# Nanobody variants against a Desulfobulbaceae response regulator receiver protein

This site on a response regulator receiver protein from Desulfobulbaceae sets a greasy patch of leucine, isoleucine and methionine among charged, mostly acidic, side chains. A binder has to cover the hydrocarbon while leaving the polar groups with either water or a partner. Here the binder is a nanobody (VHH). All structures and binding outcomes below are computational predictions, not measurements.

Target sequence: MAKNVLIVEDEKLIGLMLAENVKELGCRVIGVVTNGQAAVRAVRNERPDAILMDISLDGTVDGIETARMIKAEGDIPILFFTGYQDPDLLSRADAVKPVGIVDKLDTTENIREAIRALLR

Starting binder: ELQLVESGGGLVQAGGSLTVSCAASGRTISIYFMGWSRQAPGKERELVAVIFASGNKYYADTVKGRFTISRDNAKNTLYLQMNSLKPEDTAMYYCAATQRSGKSSEYWGQGTQVTVSG

Backbone model:
């Protein structure tokens, strides 16, 4: 059964790469949105089975706050992606209780393994 | 400021080969996550290939085995070697780069047209 996945990523190249990985794992990408407001709207309208969320939308911690808002309205599994490994940022992201936190500039194998874990 | 300029596009017959290039200026490309995407008329932009700063490569299933992405840091240039071209490969090809930072920046070129006939 194909799961519906929302991707929240403001860097288009990375968003395209994540979407390709989700599709190769047999899932549907219901959208690639670039900001927290669009993410919240998409969750309310589409009710995805899982979310791939960039921690630092526009170079801020906006992805963490977006995830908090989403989880306040329903328990949807979230996998965080980051291009930056700041311990304070990671600690704040972990408090949201994501499925995991993955380096989005890492190898494809690590990314795919994290997405599999998200979808279990 | 990183600037990207694609070149090498053109008309080629099905079964042929073509290499497109992405010349970078303003910064060295060795630390960037880079890739190629493409967009055919009336279609959404789709991923073609990426090369990580580590040198690892990833290809979309539609081009795997036919296309090769590579990077020449000395020439500050990204390449896409396209073999066994099909009419379905007809598209505008775009080069892109992003880097690890606290504030991510994404750079795109203007695109180069590849047209596969026959």
């Amino acid at each position: 059964m194909a799961k519906n996945v929302l991707i929240v990523e403001d860097e288009k190249l990375i968003g395209l790469m994540l979407a390709e990985n989700v599709k190769e794992l047999g899932c549907r990408v219901i959208g690639v949105v670039t900001n927290g407001q669009a993410a919240v709207r998409a969750v309310r309208n589409e009710r995805p089975d899982a979310i791939l969320m960039d921690i630092s939308l526009d170079g801020t911690v906006d992805g963490i706050e977006t995830a908090r808002m989403i989880k306040a309205e329903g328990d949807i599994p979230i996998l965080f992606f980051t291009g930056y490994q700041d311990p304070d940022l990671l600690s704040r992201a972990d408090a949201v209780k994501p499925v995991g936190i993955v380096d989005k500039l890492d190898t494809t194998e690590n990314i795919r393994e994290a997405i599999r874990a998200l979808l279990r | 400021e990183l600037q990207l300029v694609e070149s090498g596009g053109g008309l080629v017959q099905a079964g042929g080969s073509l290499t497109v290039s992405c010349a970078a200026s303003g910064r060295t490309i060795s630390i960037y996550f880079m890739g190629w995407s493409r967009q055919a008329p009336g279609k959404e932009r789709e991923l073609v290939a990426v090369i990580f700063a580590s040198g690892n490569k990833y290809y979309a299933d539609t081009v795997k085995g036919r296309f090769t992405i590579s990077r020449d840091n000395a020439k500050n240039t990204l390449y896409l070697q396209m073999n066994s071209l099909k009419p379905e490969d007809t598209a505008m090809y775009y080069c892109a780069a992003t880097q690890r930072s606290g504030k991510s920046s994404e750079y795109w070129g203007q695109g180069t047209q590849v047209t596969v006939s026959g």

Numbering runs sequentially along each chain, with no antibody scheme. Substitutions are always in the binder, and each variant is made from and compared with the working design, the best one so far.

## 1. F33V

As far as binding the target goes, F33V is predicted to be detrimental. In CDR1, F33 lies against target L13, I14, M17 and L105, whereas valine reaches only L105. The smaller side chain probably leaves too much of the hydrophobic patch uncovered, and F33 stays.

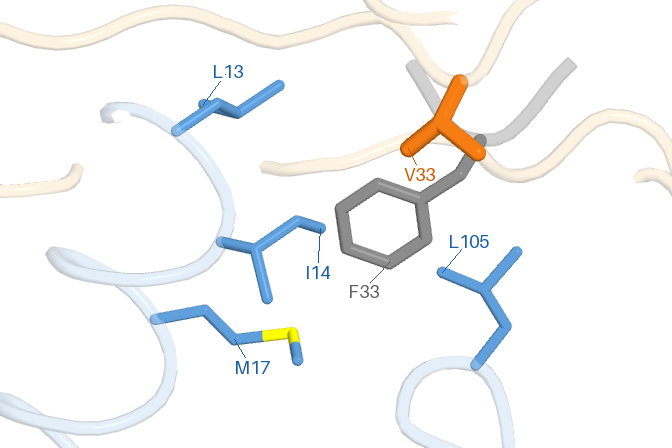
F33V, with the old side chain in gray, the new one in orange, and target L13, I14, M17 and L105 in blue. Throughout, dashed lines are the polar contacts of just the one model drawn; only those that persist from model to model count as bonds in the text.

## 2. S104N

Within the binder, S104N leaves predicted affinity essentially unaltered. The CDR3 serine hydrogen-bonds to target E11, while asparagine simply rests against it. That bond appears to be worth little here, and the substitution is not kept.

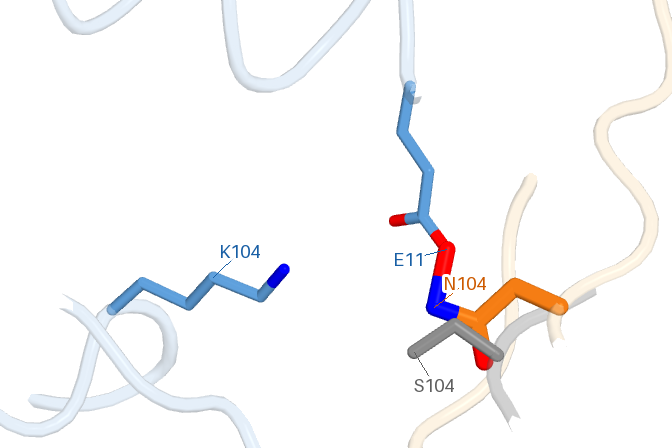
S104N beside target E11 and K104.

## 3. M34L

Modelled binding after M34L is far worse than that of the working design. M34 in CDR1 only grazes target L13, yet the variant cannot be placed reliably on the target. So slight a contact does not explain the loss, and M34 stays.

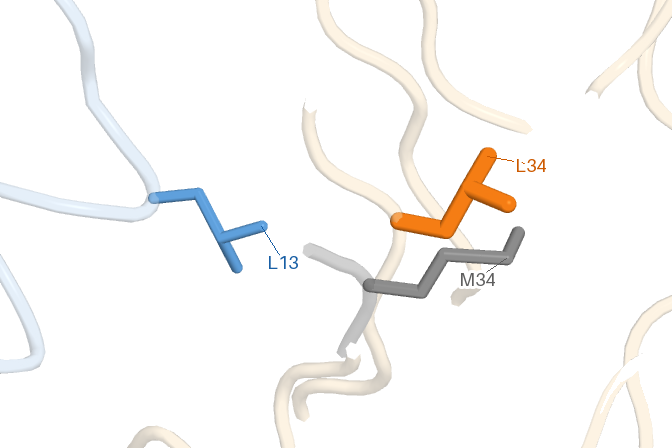
M34L near target L13.

## 4. Y58L

For the Y58L variant, predicted affinity rises relative to the working design. The CDR2 tyrosine contacts target M17, E20, N21, E24 and T108 and hydrogen-bonds to E24; leucine keeps only T108. Elsewhere, binder F52 reaches target I111 and binder D61 gains a backbone hydrogen bond with target E20, while binder L47 loses target M17.

The smaller side chain may let its neighbours settle more favorably. Y58L is carried forward.

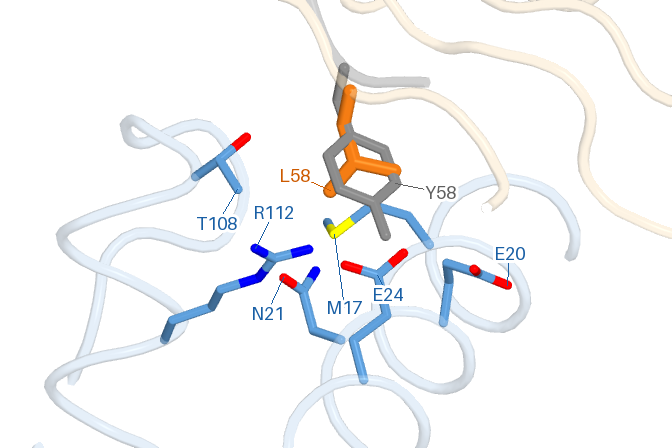
Y58L with target M17, E20, N21, E24, T108 and R112.

## 5. M34L with L58 in place

For binding to the target, M34L is predicted to be detrimental in this background too. Both side chains merely brush target L13, and binder F52 loses target I111. Position 34 usually points into a nanobody's core, so leucine may disturb support for the binding loops in both variants. Methionine is retained.

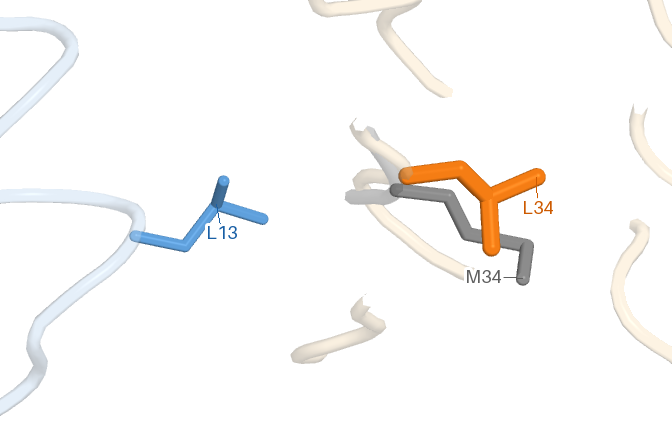
M34L and target L13.

## 6. T98V

The T98V change increases the binder's predicted affinity. In CDR3, threonine hydrogen-bonds to target E11 and touches I14; valine gives up the bond and contacts both L13 and I14. Binder F52 also gains target T107, while binder S104 loses contact with target E11.

Replacing a hydroxyl with a methyl at almost the same size plausibly suits the hydrophobic patch. T98V joins the working design.

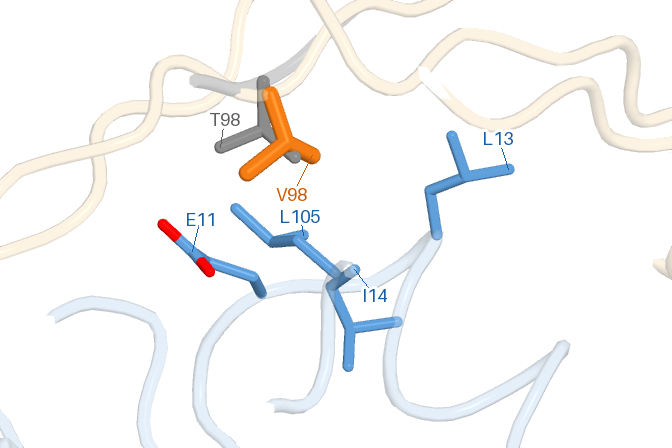
T98V among target E11, L13, I14 and L105.

## 7. R100S

After R100S, computed binding is worse than that of the working design. The CDR3 arginine forms a salt bridge with target D103, hydrogen-bonds to the G83 backbone and lies against L105. Serine keeps only L105, presumably lacking the reach and charge for the rest. Binder S104 gains a hydrogen bond to target E11, but binder F52 loses target T107 and T108. R100 stays.

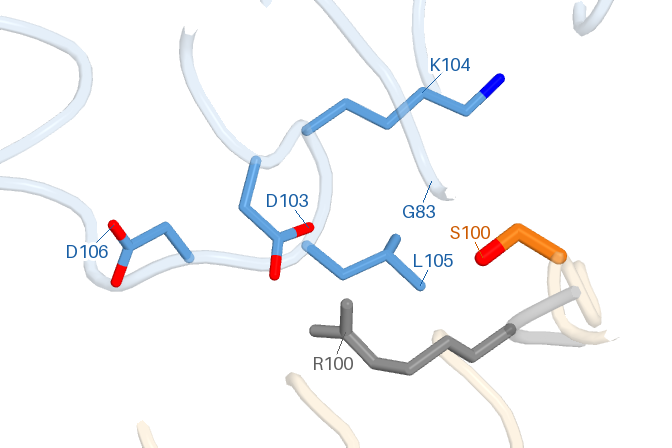
R100S with target G83, D103, K104, L105 and D106.

## 8. R100Y

For R100Y, predicted affinity falls far below that of the working design. Tyrosine also holds target L105 but loses D103 and G83, so bulk seems no replacement for arginine's polar contacts. Binder F52 loses target M17 and T107, and binder R45 and K64 approach like charges at target K12 and R112, which may deepen the loss. The variant is set aside.

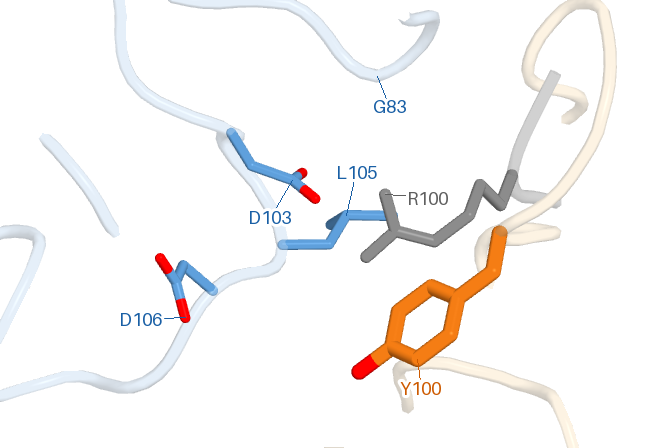
R100Y with target G83, D103, L105 and D106.

## 9. L58Y/A96W

As far as predicted binding goes, L58Y/A96W is strongly detrimental. Beforehand, binder L58 touches target E20 and binder A96, in CDR3, touches target L13; afterwards, no dependable binding arrangement emerges. Tyrosine at 58 is accommodated in the starting design, so crowding by tryptophan is plausible, but A96W is not tested alone. Neither substitution is kept.

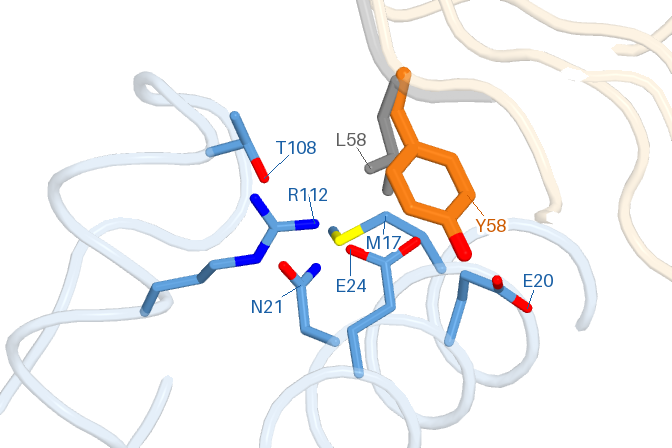
L58Y, with the variant laid onto the earlier design's pose, near target M17, E20, N21, E24, T108 and R112.

## 10. F52N

Within the binder, F52N increases predicted affinity. The CDR2 phenylalanine spreads over target M17, L105, D106, T107, T108 and I111. Asparagine instead hydrogen-bonds to the target L105 backbone, and binder N56 gains a hydrogen bond to target T108.

This target loop may be better served by small polar partners than by an aromatic ring, however many residues the ring touches. F52N is carried forward.

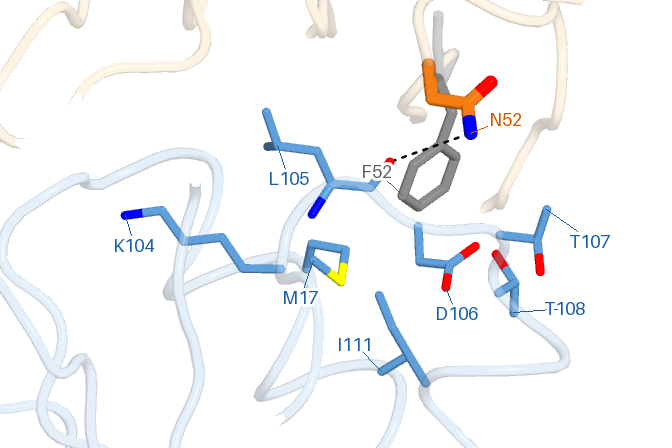
F52N beside target M17, K104 through T108, and I111.

## 11. S101K

Modelled binding after S101K is on par with that of the working design. This CDR3 serine skims target Y84, and lysine finds no consistent partner. Binder K103 gains a salt bridge with target D58, but hydrogen bonds from binder N52 to target L105 and binder S105 to target E11 disappear. These changes may cancel out, and S101 stays.

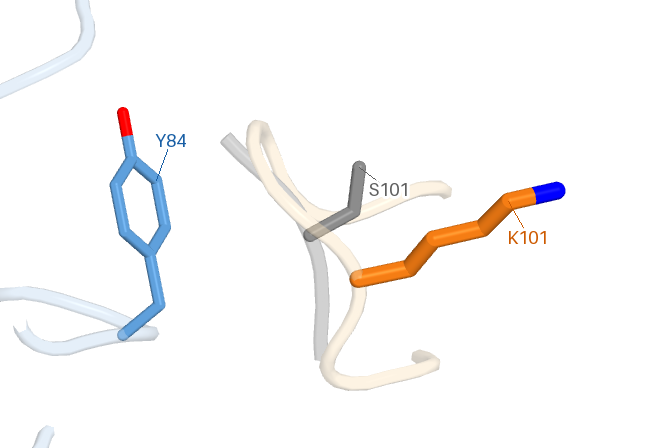
S101K near target Y84.

## 12. G35V

For G35V, expected affinity falls steeply relative to the working design. G35, at the end of CDR1, makes marginal contact with target L13, and with valine the binder has no convincing placement. There may be no room here for a branched side chain. Glycine is retained.

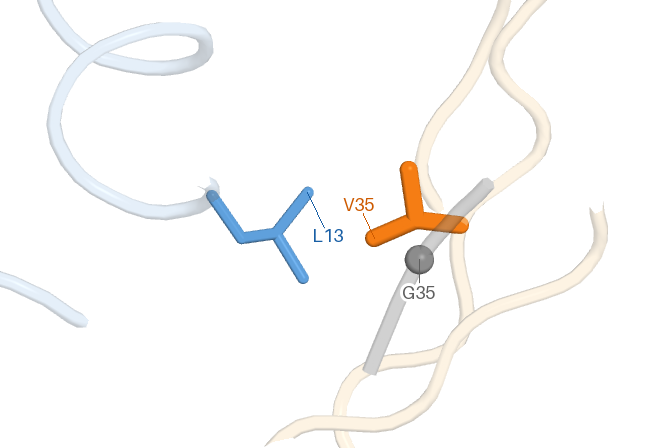
G35V beside target L13.

## 13. G102I

For target binding, G102I is predicted to be neutral. The CDR3 glycine hardly contacts target S56 and Y84, whereas isoleucine leans on Y84 and makes a backbone hydrogen bond with S56. These contacts, probably peripheral, bring no evident benefit, and the substitution is not kept.

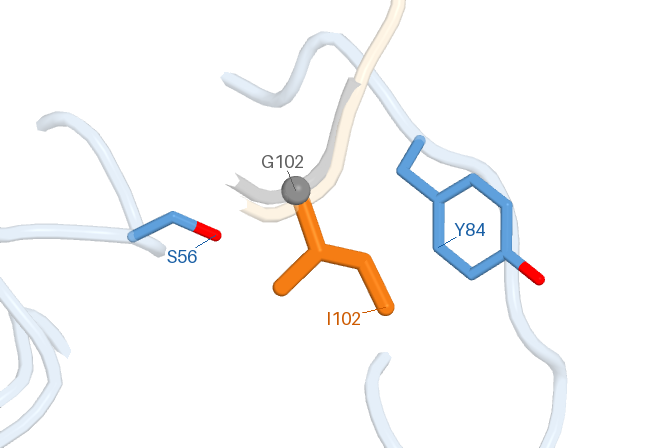
G102I with target S56 and Y84.

## 14. G35I

The G35I change sharply decreases the binder's predicted affinity. Glycine's faint contact with target L13 again gives way to a complex that cannot be modelled with confidence. As with valine, added bulk probably crowds either the interface or the nanobody's own fold. G35 stays.

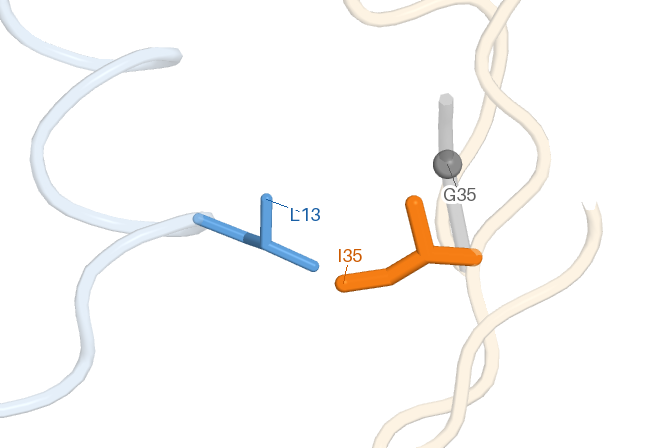
G35I beside target L13.

## 15. N56D/S104K

Predicted binding after N56D/S104K is better than that of the working design. In CDR2, aspartate preserves asparagine's contact with target T107 and its hydrogen bonds to the T108 backbone and side chain. In CDR3, serine is only loosely in touch with target D10, E11 and D58, while lysine lies along D10 and E11 and hydrogen-bonds to the D10 backbone. Binder G102 gains a backbone hydrogen bond with target S56, and binder R100 loses its bond to target G83.

Lysine plausibly suits the acidic loop, and aspartate may accept hydrogen bonds more strongly, but their effects cannot be separated. Both are carried forward.

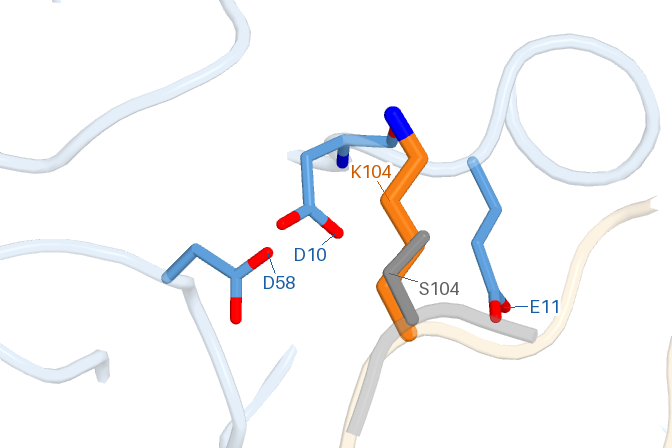
S104K with target D10, E11 and D58.

## 16. G102N

For G102N, computed affinity stays level with the working design. Asparagine trades glycine's backbone hydrogen bond with target S56 for contact with Y84, and binder K64 is no longer close to the like charge of target R112. The position again seems tolerant, and G102 stays.

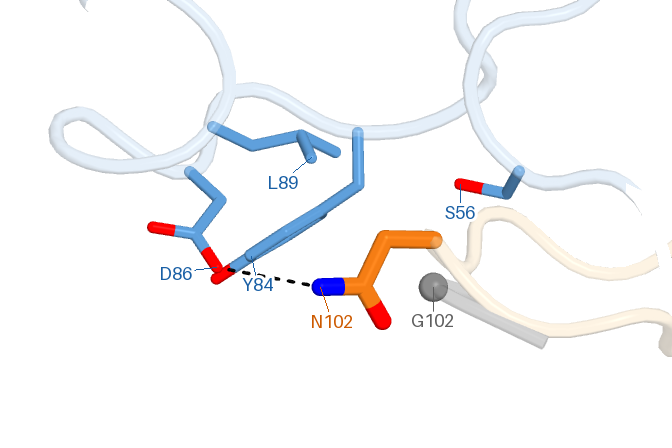
G102N near target S56, Y84, D86 and L89.

## 17. S101T

As far as binding goes, S101T is predicted to be neutral. Serine grazes target G83 and Y84, and threonine only Y84. Binder R100 regains its hydrogen bond to target G83, while binder G102 and K104 lose theirs to target S56 and D10. Position 101 appears to contribute little, and serine stays.

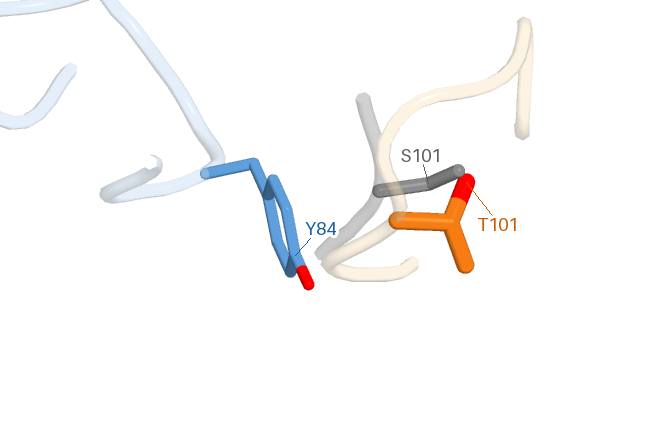
S101T near target Y84.

## The best design

The best design in the series carries F52N/N56D/Y58L/T98V/S104K. It is predicted to bind far better than the starting binder, and its interface is modelled with confidence.

Final sequence: ELQLVESGGGLVQAGGSLTVSCAASGRTISIYFMGWSRQAPGKERELVAVINASGDKLYADTVKGRFTISRDNAKNTLYLQMNSLKPEDTAMYYCAAVQRSGKKSEYWGQGTQVTVSG

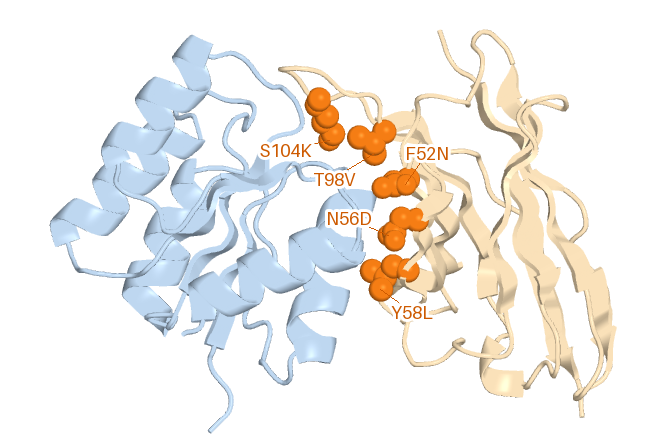
The whole final complex, with the target in pale blue, the binder in pale orange, and side chains that differ from the start as orange spheres.

## What this target wants from a binder

The predictions favor a closely fitting hydrophobic centre. Binder F33 spans target L13, I14, M17 and L105, and valine is preferred to threonine at binder position 98. Binder V50, A96 and W108 also surround target L13, though none is varied alone.

Around that centre, they favor polar partners. Binder R100 pairs with target D103, and binder N52 and D56 hydrogen-bond to the target's L105 to T108 loop. Binder K104, favored together with D56, meets acidic target D10 and E11. At binder position 58, leucine is preferred to the larger tyrosine.

In the binder, the predictions argue against shrinking F33, replacing R100, putting leucine at 34, adding branched side chains at 35, or combining Y58 with W96. The substitutions tried at 101 and 102 make little difference. More contact is not reliably better: at 52 and 58, the side chain that touches less of the target gives stronger predicted binding.